Designing a nanobody against a core-binding domain

The site on this target, a core-binding (CB) domain-containing protein from Enterocloster, poses a problem of mixed chemistry. Its helices display aromatic and aliphatic side chains among charged ones, so a binder must cover nonpolar surface while leaving the charges either paired or in water.

Target sequence: MIKEFVNYISSKEASDDTIKDYQLALNKIESDCNQDLNNISQDTLKEYIHRMKSAGLTLTTVKHRFYILLAYYKWAVASKYIDVNPVEGIMSEVDKWYAMA

Starting nanobody: EVQLQESGGGLVQAGGSLRLSCAASGSISSNSFMGWYRQAPGKQREVVAVIIGGIPFNYVDSVKGRFTISRDNAKNTVYLQMNSLKPEDTAVYYCNVIYRGDGLKEEWGKGTLVTVSS

The two are predicted to dock like this:
């Protein structure tokens, strides 16, 4: 479904750089989680945040990825590909989670 | 270095409207992430809305349909139109940008207070 999402943001006149950033981030997340984006659970995403922190990624990098994920999942819910946005419940806690460790 | 200047906060009665503005100094690309966060007393800071490459996203269900984010790329300015304000919208509203300089960078505004009286 990443291709369909990229077509959607292209129809909204996103710049080439925006499309490239989104596609790279979504492909990386799917590869890192070894799951199709539409099958990833919220618990998997929480573990992913933990792994990225342990690997030395900055909070800014993690937020950048998760904003792109949020955009994907809102589109996927609105398009009826999935019922529930797994990122929405954790976006407001990402900053806190990084500060606690 | 990008610096952010918020304006438009203040006191408003419930049901009223406000428009927040945040101007970014310096050069940022159209693919930067600009957004609004808010923090009520004693609560965690929460994302309100983010706009990326001209595509608006409202992230908080309690503001869905009431708040609209928009961006003027020529002025490097992001706006938050807040309609049908409720007392629970009372918070300090912070502008935020994530942009590419030498790597990904994030900057915050100093915040603007919005008070919604009943």
């Amino acid at each position: 479904m990443i291709k369909e999402f990229v077509n959607y943001i292209s129809s909204k006149e996103a710049s080439d750089d925006t499309i490239k950033d989104y596609q790279l981030a979504l492909n990386k997340i799917e590869s890192d989680c070894n799951q199709d984006l539409n099958n990833i659970s919220q618990d998997t995403l929480k573990e992913y945040i933990h792994r990225m922190k342990s690997a030395g990624l900055t909070l800014t990098t993690v937020k950048h990825r998760f904003y792109i994920l949020l955009a994907y999942y809102k589109w996927a819910v609105a398009s009826k590909y999935i019922d529930v946005n797994p990122v929405e419940g954790i976006m407001s806690e990402v900053d806190k989670w990084y500060a606690m460790a | 270095e990008v610096q952010l200047q918020e304006s438009g906060g203040g006191l408003v009665q419930a049901g009223g409207s406000l428009r927040l503005s945040c101007a970014a100094s310096g050069s940022i690309s159209s693919n930067s992430f600009m957004g609004w966060y808010r923090q009520a007393p004693g609560k965690q800071r929460e994302v309100v809305a983010v706009i990326i490459g001209g595509i608006p996203f409202n992230y908080v269900d309690s503001v869905k349909g009431r708040f609209t984010i928009s961006r003027d790329n020529a002025k490097n300015t992001v706006y938050l139109q807040m309609n049908s304000l409720k007392p629970e919208d009372t918070a300090v509203y912070y502008c935020n940008v994530i942009y590419r300089g030498d790597g990904l960078k994030e900057e915050w505004g100093k915040g603007t207070l919005v008070t919604v009286s009943s």

All structures and binding changes here are computed predictions, not laboratory measurements. Residues are numbered sequentially along each chain, without an antibody scheme. Mutations are always in the binder, and the residues they contact are the target's. Each variant is made from and compared with the parent sequence, the best design up to that point.

1. I52 in CDR2 lies against target Y22 and Y67, while E106 in CDR3 touches T60 and forms a salt bridge with K63. What do I52Y and E106L do? Result: Predicted affinity is much lower. No reliable pose emerges, so crowding by the tyrosine and loss of the charge pair are only possible explanations.

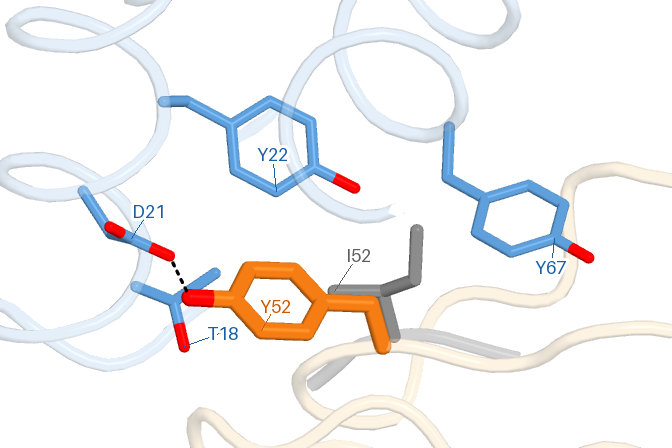
I52Y is shown with the old side chain gray, the new one orange, and target T18, D21, Y22 and Y67 blue. Each close-up shows one of several predicted models, with close polar atoms joined by dashes; the text goes by what most predictions agree on, which may be fewer bonds.

2. In CDR2, F57 touches target A71 and N58 makes a backbone hydrogen bond to K74. How do F57T and N58F fare? Result: The calculation favors this variant, which becomes the parent sequence. T57 meets target K74, F58 rests on L70, E88 and M91, and binder K64 pairs with target E88. Burial of the new ring may help, although neither mutation is tested alone.

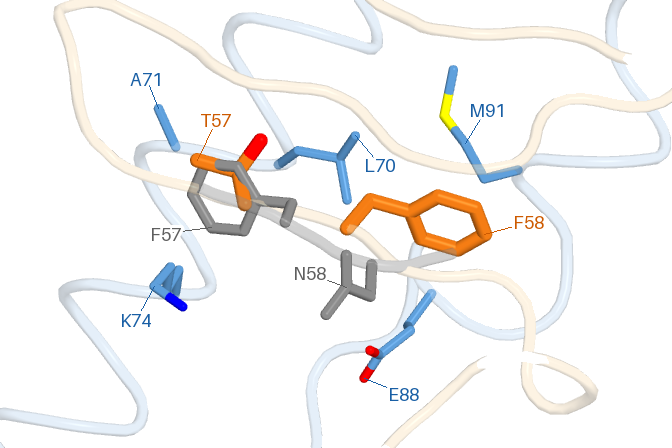
F57T and N58F appear near target L70, A71, K74, E88 and M91, with the old binder laid onto the new pose.

3. F58 contacts target L70, E88 and M91, while its CDR2 neighbor Y59 has no consistent partner. What follows from F58Y and Y59F? Result: Predicted affinity is about the same, and the parent sequence stays. Y58 keeps those contacts and F59 remains unengaged, suggesting that neither hydroxyl matters much.

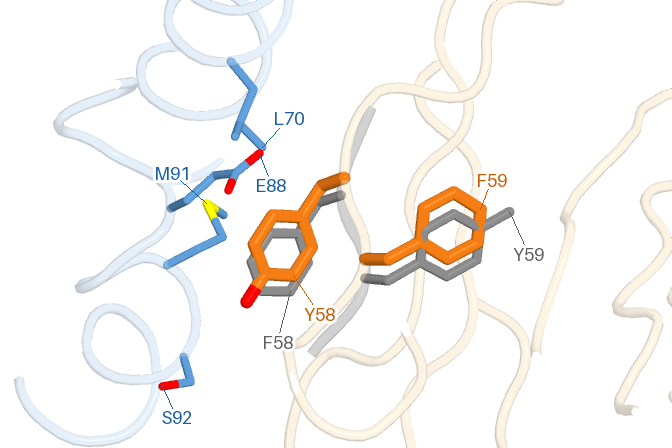
F58Y and Y59F are drawn with target L70, E88, M91 and S92.

4. N31 in CDR1 hydrogen-bonds to target T18, and F58 covers L70, E88 and M91. What about N31W with F58I? Result: The calculation is indifferent, and neither is kept. W31 reaches target I9, A14, T18 and Y22, while I58 touches Y67, L70 and M91. The mutations could each be neutral or could offset one another.

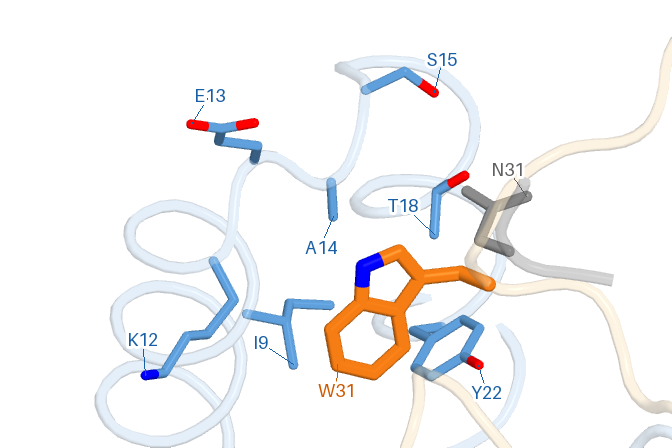
N31W is shown with target I9, A14, T18 and Y22.

5. N31 bonds to target T18, and I98 in CDR3 sits among T60, K63, H64 and Y67. How does N31Q with I98A compare? Result: It is strongly disfavored by the calculation, which finds no dependable pose. Alanine might leave a cavity, but there are no contacts to confirm this or to exclude an effect of glutamine.

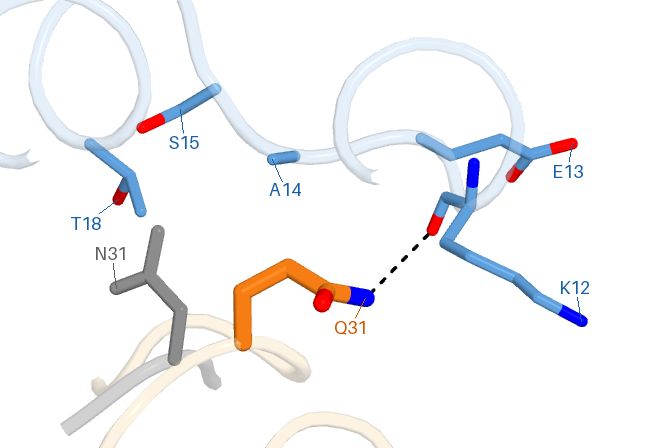
N31Q appears with target K12, A14, S15 and T18.

6. V50 in CDR2 touches target Y67, and R100 in CDR3 forms a salt bridge with D21. What happens with V50L and R100H? Result: Predicted affinity is higher, and both enter the parent sequence. L50 adds contact with target M91, while H100 hydrogen-bonds to D21. Either the extra nonpolar contact or a more compact partner for the aspartate could be responsible.

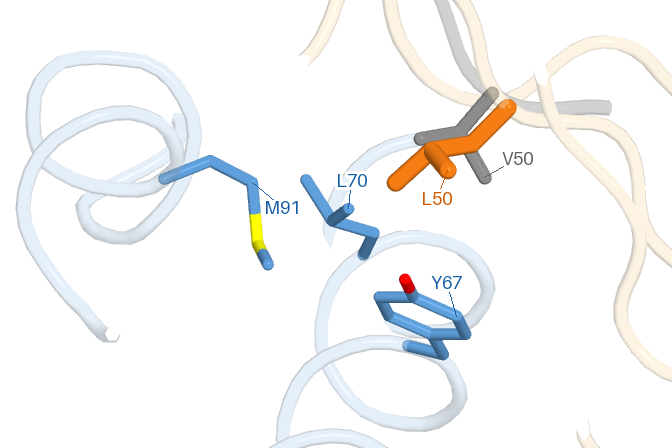
V50L is drawn with target Y67, L70 and M91.

7. F33 in CDR1 contacts target Y22, H64, Y67 and I68, and T57 now touches L70 and A71. What do F33T and T57F bring? Result: Predicted affinity is far lower. T33 retains only target Y67, although F57 covers Y67, L70 and A71. A small polar residue at 33 may leave too much surface uncovered.

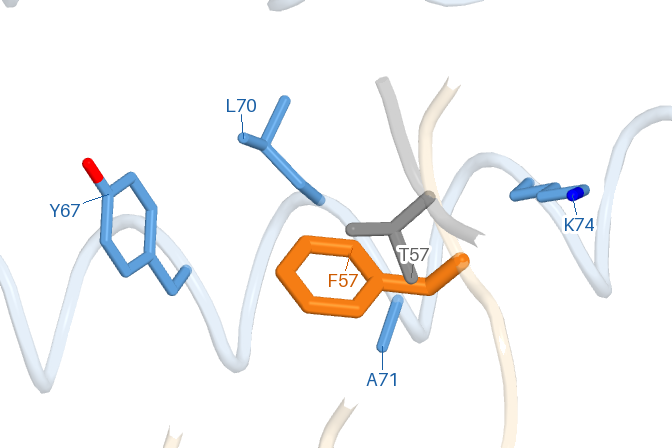
T57F is shown with target Y67, L70, A71 and K74.

8. In CDR3, H100 bonds to target D21 and L104 rests on T60 and H64. How do H100Y and L104Y perform? Result: The calculation strongly disfavors them. Y100 has no lasting contact, while Y104 hydrogen-bonds to target D21 and H64 but leaves T60. Two bulky rings may fit this loop poorly despite the new bonds.

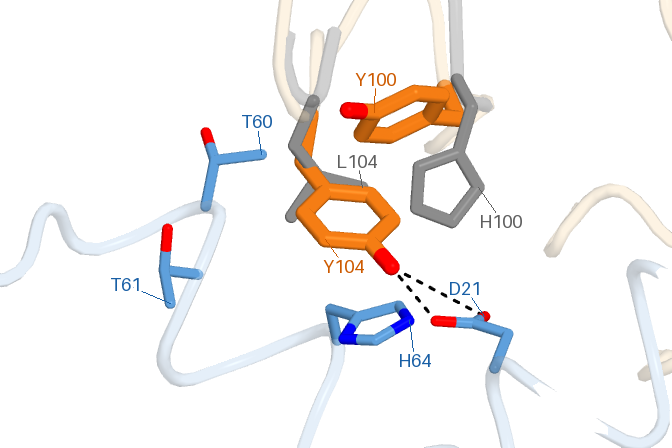
H100Y and L104Y appear with target D21, T60, T61 and H64.

9. P56 in CDR2 makes a backbone hydrogen bond to target K74. What is the effect of P56F? Result: Predicted affinity is higher, and F56 joins the parent sequence. Its ring settles among target F5, Y8, I9, A71, K74 and W75, while binder T57 takes over the backbone bond. This lone mutation probably works by burying a largely hydrophobic patch that proline does not cover.

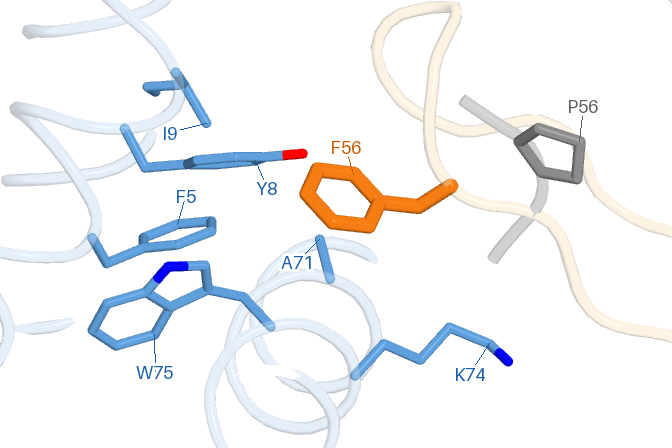
P56F is drawn with target F5, Y8, I9, A71, K74 and W75.

10. F33 touches target Y22, H64, Y67 and I68, and F56 occupies the patch around W75. What comes of F33I with F56P? Result: The pair is disfavored by the calculation. I33 keeps target H64 and Y67, while P56 has no stable contact. Given variant 9, removal of the ring at 56 is the likelier cause.

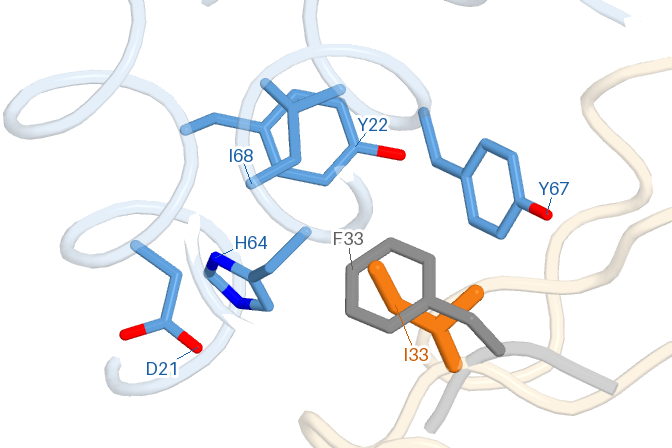
F33I is shown with target Y22, H64, Y67 and I68.

11. N31 touches target T18 and bonds to D21, F33 contacts the cluster around Y67, and E106 engages T60 and K63. How do N31V, F33I and E106D fare? Result: Predicted affinity is lower. V31 disengages, I33 loses target Y22 and I68, and the shorter D106 keeps T60 but loses the K63 salt bridge. The missing polar interactions plausibly contribute.

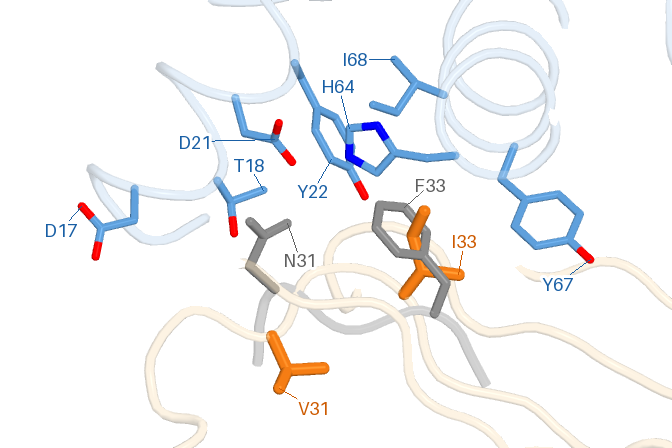
N31V and F33I appear with target T18, D21, Y22, H64 and Y67.

12. L104 lies against target T60, T61 and H64. What does L104R do? Result: This mutation lowers predicted affinity. Arginine only grazes the two threonines and leaves the histidine, suggesting that this surface suits a compact nonpolar side chain better than a long charged one.

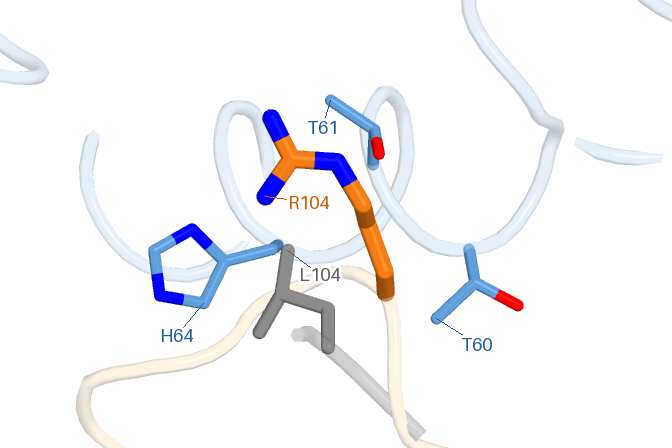
L104R is drawn with target T60, T61 and H64.

13. F33 contacts the cluster around target Y67, L50 touches Y67 and M91, and K105 in CDR3 brushes T60. What about F33L, L50M and K105L? Result: Predicted affinity is essentially unchanged, and the parent sequence stands. L33 holds target H64 and Y67, M50 holds Y67, and L105 stays peripheral. Other hydrophobic residues appear tolerable at 33 and 50.

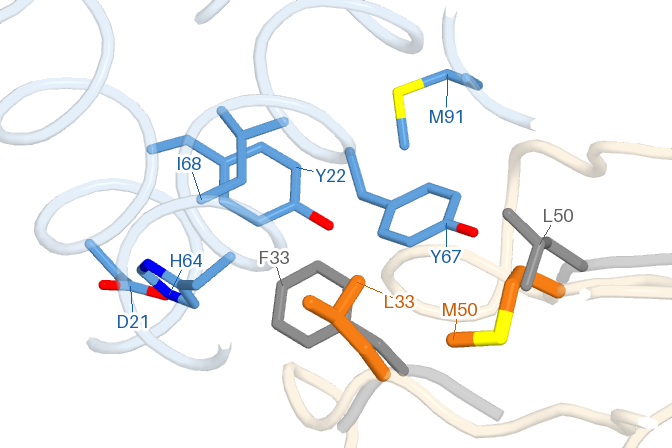
F33L and L50M are shown with target Y22, H64, Y67 and M91.

14. G54 in CDR2 has no regular target contact. How does G54E compare? Result: The calculation shows no clear preference, so glycine stays. E54 hydrogen-bonds to target S15 and T18, but binder F58 loses target M91 and binder E106 loses its hydrogen bond to target T60. Gains and losses may cancel.

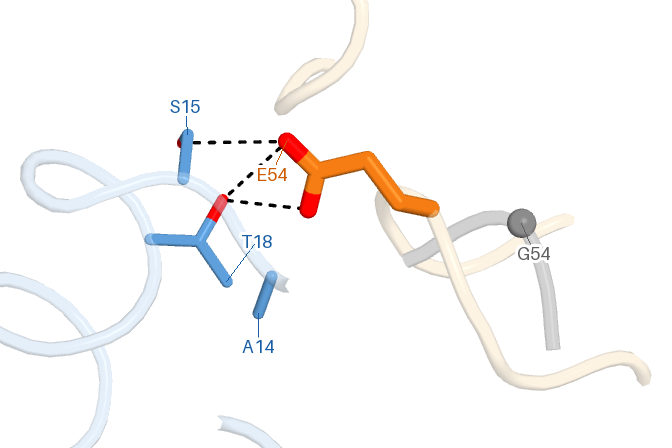
G54E appears with target A14, S15 and T18.

15. G53 in CDR2 skims target Y22, F56 fills the W75 patch, and N96 in CDR3 lightly touches K63 and Y67. What follows from G53R, F56S and N96Y? Result: Predicted affinity is lower. R53 reaches target A14 and T18, and Y96 bonds to K63, but S56 touches only A71 and binder E106 loses its salt bridge. These losses probably outweigh the additions.

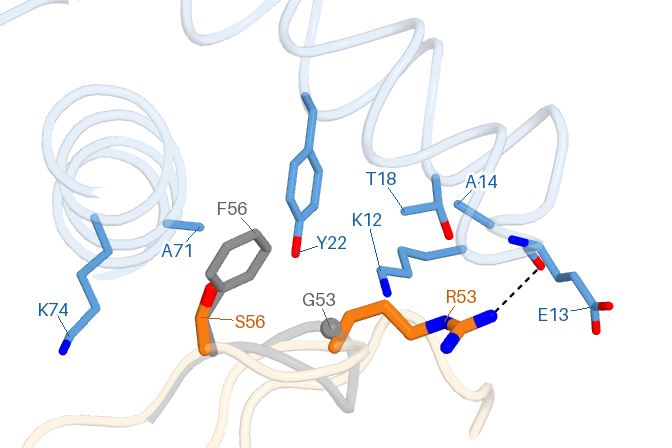
G53R and F56S are drawn with target A14, T18, Y22, A71 and K74.

16. F33 sits against target Y22, H64, Y67 and I68, and I52 against Y67 and L70. How do F33K and I52Q perform? Result: They are disfavored by the calculation. K33 forms a salt bridge with target D21, and Q52 hydrogen-bonds to Y22 and the Y67 backbone. These bonds may not repay the cost of removing polar groups from water.

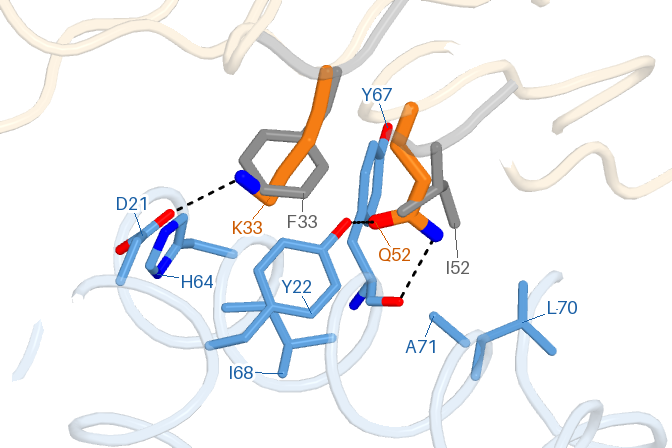
F33K and I52Q are shown with target D21, Y22, H64, Y67 and L70.

17. E106 hydrogen-bonds to target T60 and pairs with the charge of K63. What is the effect of E106Y? Result: Predicted affinity is lower with tyrosine. It touches both residues and hydrogen-bonds to target K63, but a neutral hydroxyl seems a poor substitute for the carboxylate.

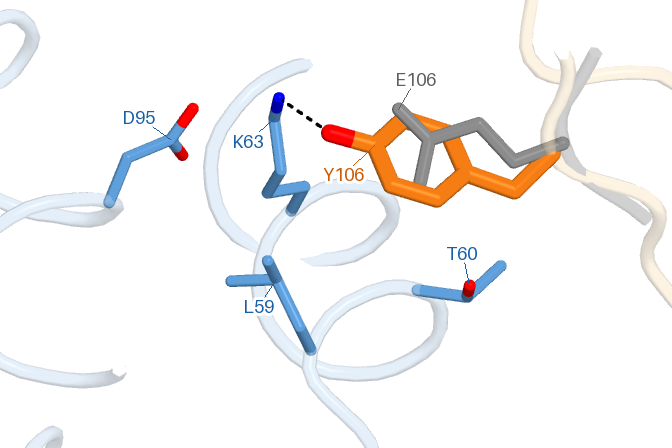
E106Y appears with target L59, T60, K63 and D95.

18. N31 contacts target T18 and D21, L104 covers T60, T61 and H64, and E106 engages T60 and K63. What do N31K, L104M and E106D bring? Result: Predicted affinity is much lower. K31 scarcely reaches target T18, M104 loses T61, and D106 keeps the salt bridge this time. Binder D61 also nears target E88, a possible repulsion, though the contacts do not clearly explain so large a drop.

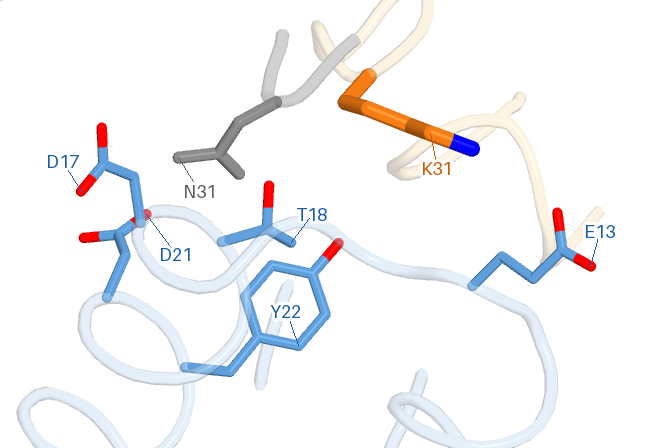
N31K is drawn with target D17, T18, D21 and Y22.

19. F33 contacts the cluster around target Y67, L50 touches Y67 and M91, and G54 has no consistent partner. What happens with F33I, L50V and G54E? Result: The variant is favored by the calculation and becomes the parent sequence. I33 touches target H64 and Y67, V50 touches Y67, and E54 is unengaged. Elsewhere, binder Q44, I98 and H100 gain packing against target K96, H64 and D21, respectively. Smaller side chains may let the binder settle differently, but no single mutation can be credited.

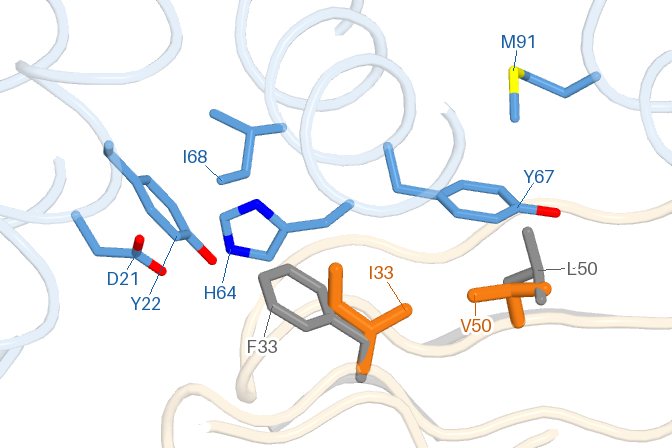
F33I and L50V are shown with target Y22, H64, Y67 and M91.

Variant 19 is the best design overall, with much higher predicted affinity than the start and a confidently modelled interface. It carries F33I, G54E, P56F, F57T, N58F and R100H.

Final sequence: EVQLQESGGGLVQAGGSLRLSCAASGSISSNSIMGWYRQAPGKQREVVAVIIGEIFTFYVDSVKGRFTISRDNAKNTVYLQMNSLKPEDTAVYYCNVIYHGDGLKEEWGKGTLVTVSS

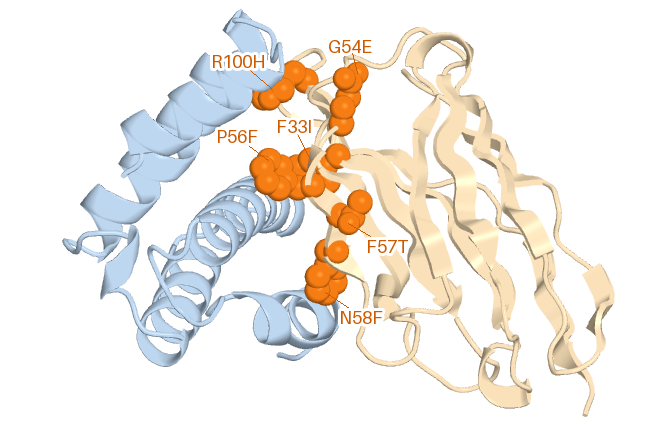
The final complex shows the target in pale blue and the binder in pale orange, with side chains that differ from the start as orange spheres.

The predictions favor a hydrophobic center with polar partners around it. The clearest preference is for phenylalanine at binder position 56, against the target patch around F5, Y8 and W75. Position 58 suits a ring or branched hydrophobic residue facing target L70 and M91. Binder positions 33, 50 and 52 surround target Y67, and aliphatic side chains suffice there. In CDR3, the favored arrangement places I98 and L104 against target H64, H100 beside target D21, and E106 with target T60 and K63.

The calculation argues against removing the ring at 56, putting arginine at 104 or replacing glutamate at 106. Polar residues at 33 and 52, alanine at 98 and tyrosines at 100 and 104 also appear in disfavored variants, though only in combinations. Extra hydrogen bonds alone do not reliably raise predicted affinity.